# Redesigning a nanobody against a YcxB family protein

Our target was a YcxB family protein from Chitinophagaceae.

Target sequence: MGEAIEYHFDNDYLLMKGQSFNFELSWNKVYKVTKTKNWILIWQNNQIATPIPRRDIDEELITHLRGTLNGHKVKNNL

Starting nanobody, numbered sequentially rather than by an antibody scheme: EVQLLESGGGLVQAGDSLRLSCAASGRNLDNYAVGWFRQAPGKEREFVAAIKLSKGTTYYADSVKGRFTISRDNAKNTVYLQMNSLKPEDTAIYYCAARNPYTTIPFPAASGYYYWGQGTQVTVSS

Computed backbone of the complex, before any changes:
């Protein structure tokens, strides 16, 4: 199992922080965001997604993320 | 750019109550969550309670559930920690801290908090 990744949901970007890295992904570069039973999937294109475990995401965060994605016109089923 | 100032600490007897205050100043304070942490001499800093300022959702350490209540007054930019049924084991410096509420970092994790007050001493004698 790799290092734990922290996800910060800013209004303009997703920040992904690991022990050895920081990476910002602008919402304008996100292809779509989908929700499954156990995951929130952040798609960079039609082939590659970053999975975020749903158990780490409460309903207030989902509501915040939905608003952010809709404001950036990012396709989503949240 | 967010500044936090604790007050309300003191010396009390076991079984007593005490209310701590965390006064916040800065911009966009409703966009934060505020937590209380405590540190006894020779021990690691530990999570006590947290509250999201927007909706008032709360979190508590198991050791304080039922005895401590965190609350907020957004008009005064102040977060409170009501501490009832105090025990000698509650003796510590109590710190308030602020964080972004929209992350996957667990609320008990001190590493998620960017702004810290200077602390207020609570001493509970037997």

Every structure and outcome I describe was computed, with binding judged from models of the complex rather than measured.

## Round 1

If I had to sum up K55S+Y102G+T103S in a word, the prediction would be worse, and by far. The model could no longer place the nanobody reliably. In CDR3, Y102 had rested against target L61 and H64, and T103 against target H8, while K55 in CDR2 had touched target E60. Shrinking all three probably removed too much contact surface, so we kept the starting design.

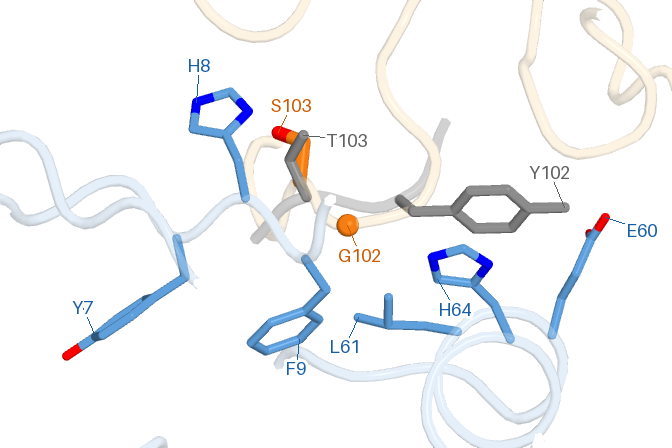
Y102G and T103S near target H8, L61 and H64, with old side chains in gray, new ones in orange and target residues in blue. Each close-up shows one of several predicted models, with close polar atoms joined by dashes; the text follows the consensus of the predictions, so the two can differ.

## Round 2

For the I105V variant, the predicted affinity improved. Valine, one carbon shorter than isoleucine, still lay against target E6, and the nanobody's Y114 gained contact with target H8. The smaller side chain may have let CDR3 settle more comfortably beside this strand. This variant became the parent sequence.

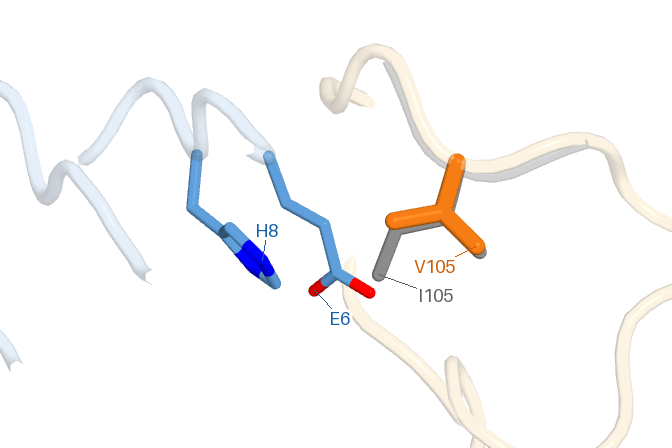
I105V with target E6 and H8.

## Round 3

The complex between the target and the K55F+P101A+S111R variant was predicted to bind more tightly than the parent sequence. Lysine 55 had touched only target E60, whereas the broad phenylalanine ring also covered target T63. In CDR3, S111 had merely grazed target E6, but the positively charged arginine formed a salt bridge with it. Position 101 made no lasting contact either way, and the nanobody's Y114 switched its hydrogen bond from target H8 to K17. We carried all three replacements forward, without knowing each one's share.

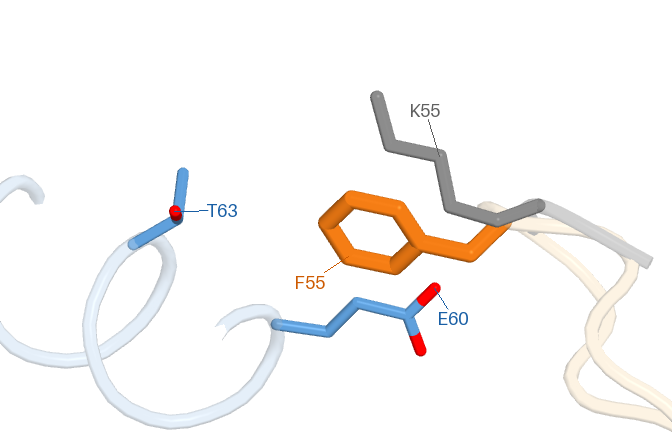
K55F with target E60 and T63.

## Round 4

In a word, the prediction for Y102W+R111H+Y114D was better. Tryptophan kept the backbone hydrogen bond to target F9 and the packing on target L61 and H64. It also reached E60 and hydrogen-bonded to H64, as a larger ring with an NH donor can. Meanwhile, H111 offered target E6 a hydrogen bond in place of the salt bridge, and D114 gave up the contacts with target H8 and K17. I suspect tryptophan outweighed those losses, though it was never tested alone. This became the new parent sequence.

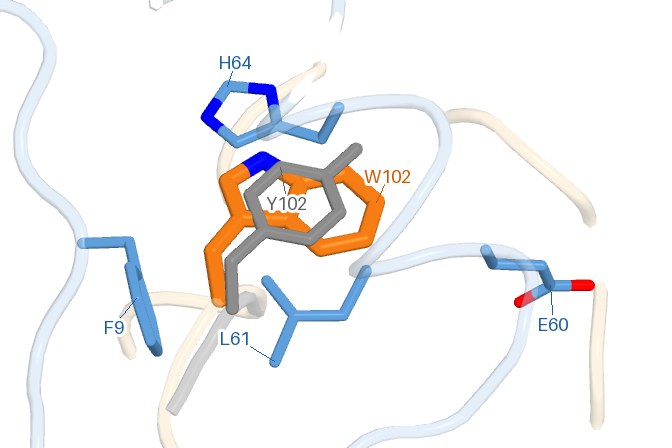
Y102W with target F9, E60, L61 and H64.

## Round 5

For the F55K+T103S+V105I variant, the computed affinity declined. S103 and I105 still touched target H8 and E6, but lysine lost the contact with target T63. The nanobody's S54 gained a hydrogen bond to target E60 while its T57 lost one, and W102 lost its bond to target H64. Undoing two earlier replacements plausibly explained the decline, and the parent sequence stayed.

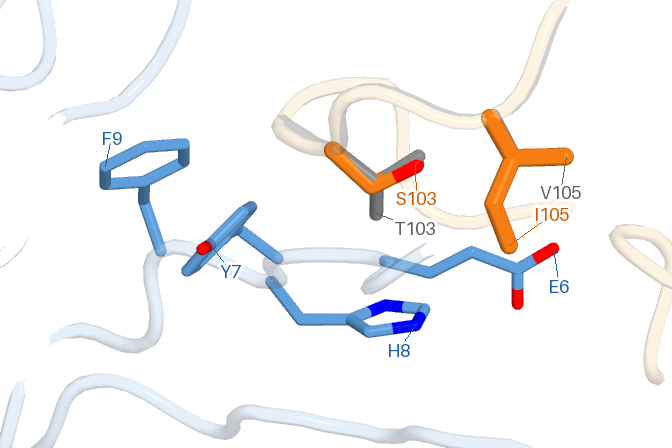
T103S and V105I with target E6, Y7, H8 and F9.

## Round 6

The N31G+F55N+T104Y variant was expected to bind far less tightly than the parent sequence, and no dependable complex emerged. N31, in CDR1, had hardly touched the target. T104, however, had made two hydrogen bonds to the backbone of target Y7 and nestled against Y7 and D56. A bulky tyrosine may not have fitted there, and the ring at 55 was gone too.

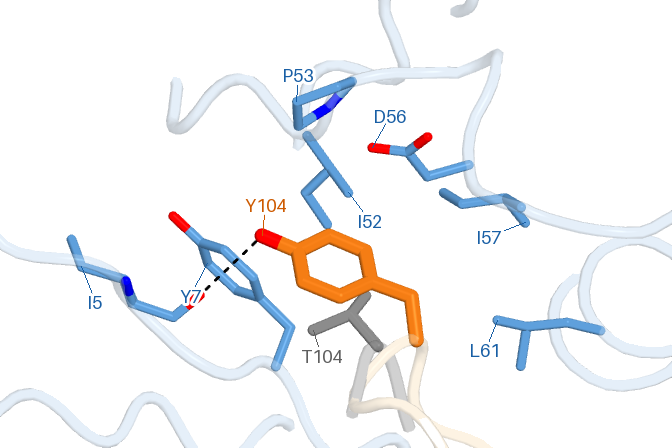
T104Y with target I5, Y7, D56 and L61.

## Round 7

My one-word summary of K52R+F55N+Y59S, as predicted, would be worse. All three sat in CDR2. Arginine preserved the salt bridges to target D58 and E60, and serine removed only a faint contact with D58. Asparagine, though, scarcely reached E60 and left target T63 uncovered, while W102 lost its bond to target H64. The missing ring seemed the likeliest cause.

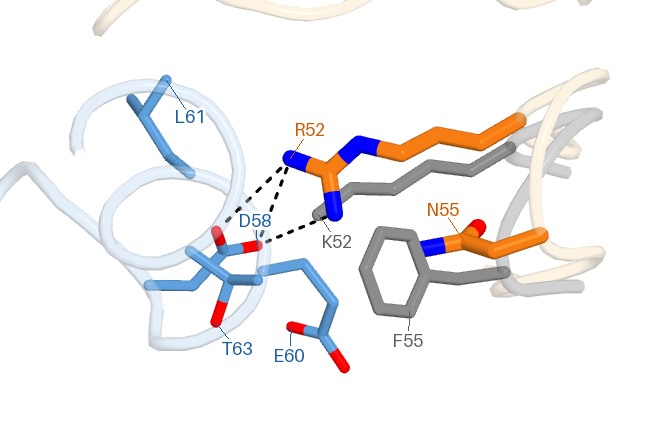
K52R and F55N with target D58, E60 and T63.

## Round 8

With F55K+W102Y+D114L, the modelled affinity fell. Tyrosine touched the same target residues as tryptophan but made no hydrogen bond to H64, and lysine again missed target T63. Position 114 stayed out of contact. A new bond from the nanobody's N100 to the backbone of target F9 apparently could not compensate.

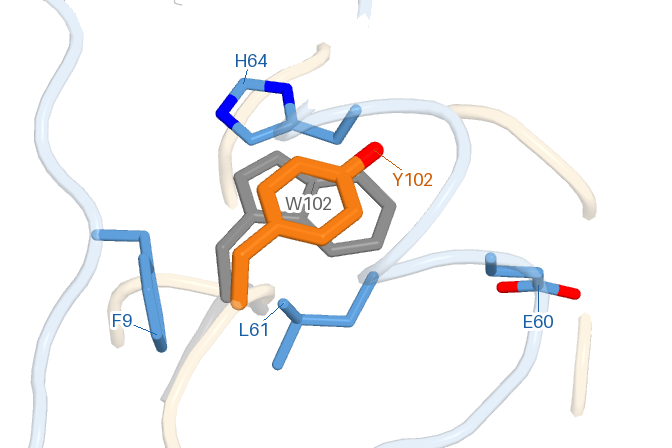
W102Y with target F9, E60, L61 and H64.

## Round 9

The V105Y complex was predicted to be far weaker than that of the parent sequence. Here we could blame a single replacement. Tyrosine still lay against target E6, but the nanobody's H111 lost its hydrogen bond to that residue, even as T103 gained one to the backbone of target Y7. Together with round 2, this suggested that extra bulk at 105 disturbed the fit of CDR3.

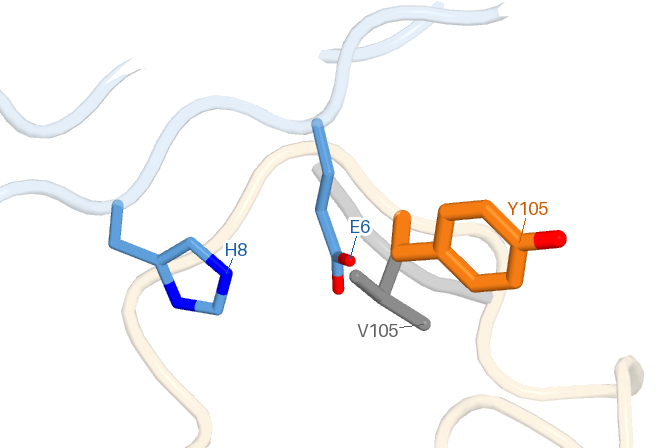
V105Y with target E6 and H8.

## Round 10

If I had to sum up T57V+T104S+V105L, the prediction would be much worse. The model found no trustworthy arrangement of the pair. Valine lacked the hydroxyl that the nanobody's T57 could offer target E60, serine removed a methyl beside target Y7 and D56, and leucine enlarged position 105. Each looked conservative, yet any of them could have contributed.

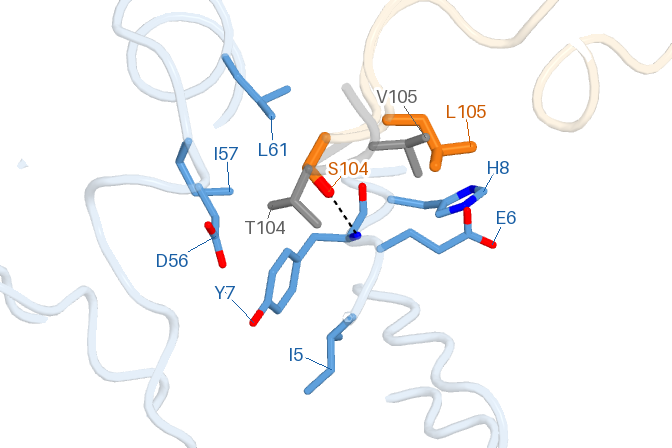
T104S and V105L with target E6, Y7 and D56.

## Round 11

For the N31L+F55R+V105N variant, the predicted affinity dropped sharply. Leucine picked up contact with target D10, and asparagine added a hydrogen bond to target E6. But arginine touched target E60 without T63, the nanobody's K52 lost its salt bridge to target D58, and W102 lost its bond to target H64. The new contacts seemed a poor trade for those around the target's helix.

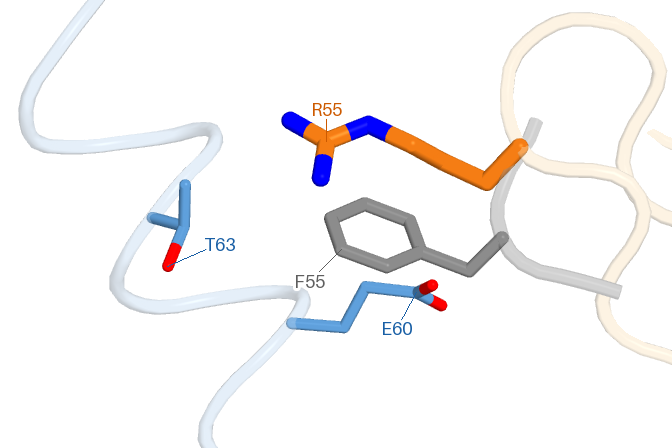
F55R with target E60 and T63.

## Round 12

The F55R+W102Y+H111S variant was modelled as binding less tightly than the parent sequence. Each replacement gave something up: packing on target T63 at 55, the hydrogen bond to target H64 at 102, and the one to target E6 at 111. New bonds from the nanobody's N31 and N100 to target N11 and F9, respectively, apparently fell short of replacing them.

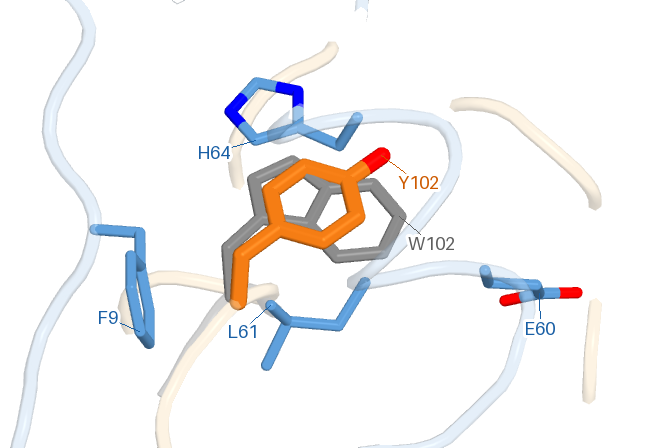
W102Y with target F9, E60, L61 and H64.

## Round 13

Summed up briefly, the forecast for K52P+T57K+W102D was far worse. No convincing binding geometry remained. Proline removed the charge that had paired with target D58 and E60, and lysine displaced the threonine bonded to E60. Aspartate exchanged a large ring for a negative charge near that same acidic residue, which probably added repulsion to the lost packing.

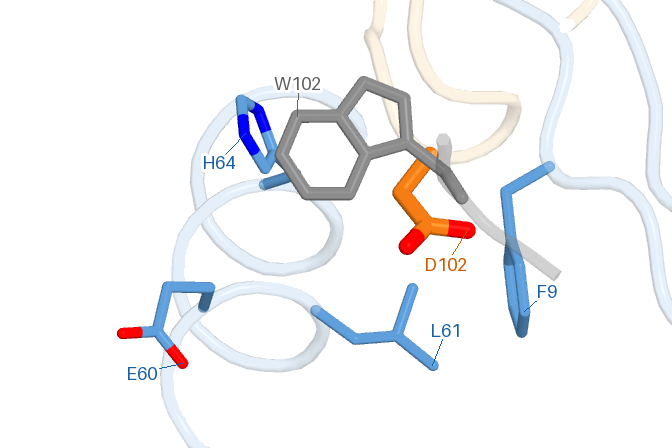
W102D with target F9, E60, L61 and H64.

## Round 14

For N31L+F55N+N100M, the computed affinity declined steeply. L31 and M100 only skimmed the target, as the asparagines had. N55 hydrogen-bonded to target E60 but lacked the ring's packing, and the links from K52 to target D58 and from W102 to target H64 both disappeared. The phenylalanine may have helped hold those neighbors in place.

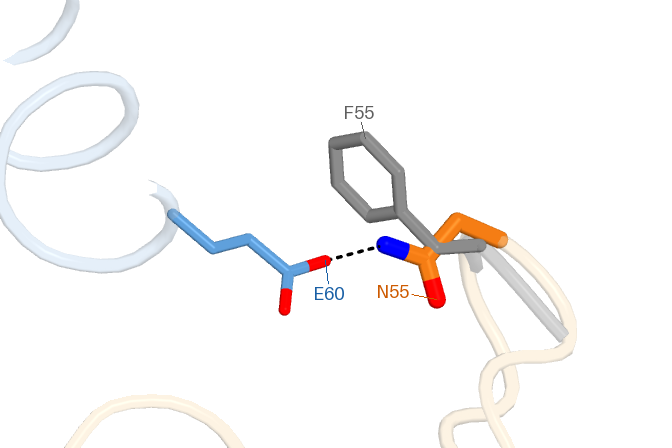
F55N with target E60, with the old nanobody laid onto the new pose.

## Round 15

The K52H+F55H+V105H variant was predicted to bind much less tightly than the parent sequence, and its position on the target became uncertain. Mostly neutral histidine was probably a poor stand-in for lysine opposite target D58 and E60. It also made 55 more polar and 105 bulkier, so the causes could not be separated.

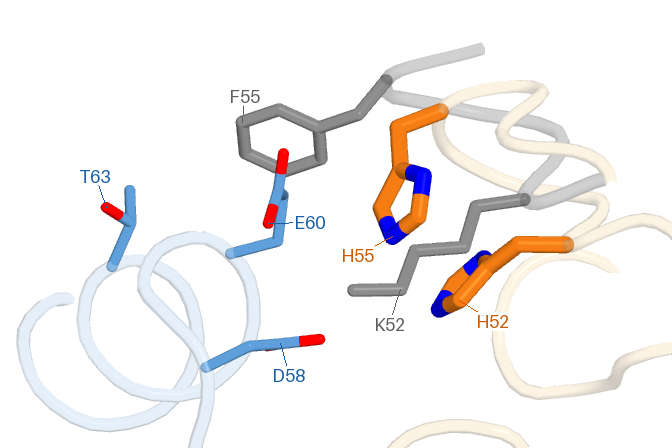
F55H and K52H with target D58, E60 and T63.

## Round 16

If I had to sum up F55R+Y59N+T104V, the prediction would be worse, by a wide margin. Valine kept the backbone pairing with target Y7 and the packing, but lacked threonine's hydroxyl for the second hydrogen bond. Arginine left target T63 uncovered, and N59 made no lasting contact. Despite new hydrogen bonds to target E60 and H8, the nanobody's K52 lost its salt bridge to E60, and W102 its bond to target H64. Which bonds formed seemed to matter more than how many.

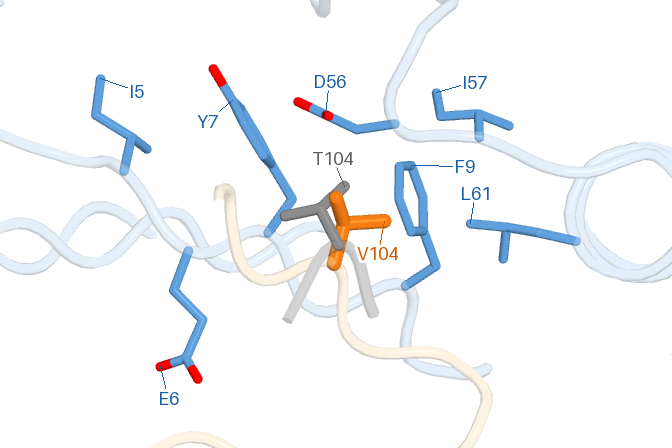
T104V with target I5, Y7 and D56.

## What the target wanted

The best design was the one from round 4, carrying K55F+P101A+Y102W+I105V+S111H+Y114D. It was predicted to bind far better than the start, with a confidently modelled interface.

Final sequence: EVQLLESGGGLVQAGDSLRLSCAASGRNLDNYAVGWFRQAPGKEREFVAAIKLSFGTTYYADSVKGRFTISRDNAKNTVYLQMNSLKPEDTAIYYCAARNAWTTVPFPAAHGYDYWGQGTQVTVSS

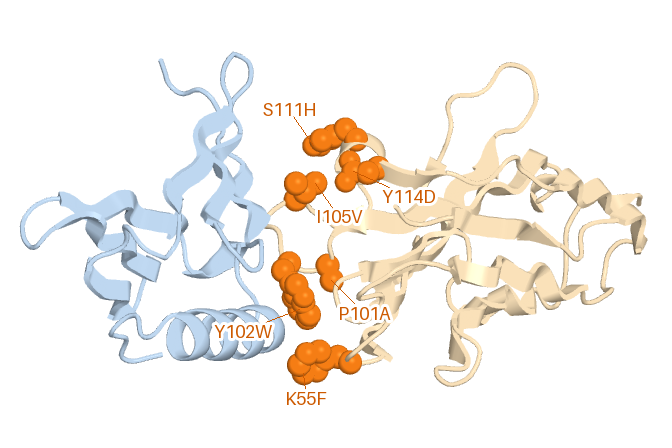
The whole final complex, with the target in pale blue, the nanobody in pale orange and side chains that differ from the start as orange spheres.

So what did the predictions favor? Along the target's strand, they favored CDR3 backbone pairing from 102 to F9 and from 104 to Y7, with threonine at 104 adding its hydroxyl. The nanobody's T103 rested on target H8. Target E6 was best served by a compact valine at 105 and a hydrogen-bonding partner such as histidine at 111.

Around the target's helix, they favored two rings: tryptophan at 102 against E60, L61 and H64, and phenylalanine at 55 over E60 and T63. The acidic target residues D58 and E60 suited a positive charge at the nanobody's position 52, with a hydroxyl at its position 57 for E60.

The predictions argued against bulk at 105, polar side chains at 55, shrinking 102, and giving up T104 or the charge at 52. Only the preference at 105 rested on single replacements, so I would treat the rest as inferences from combinations.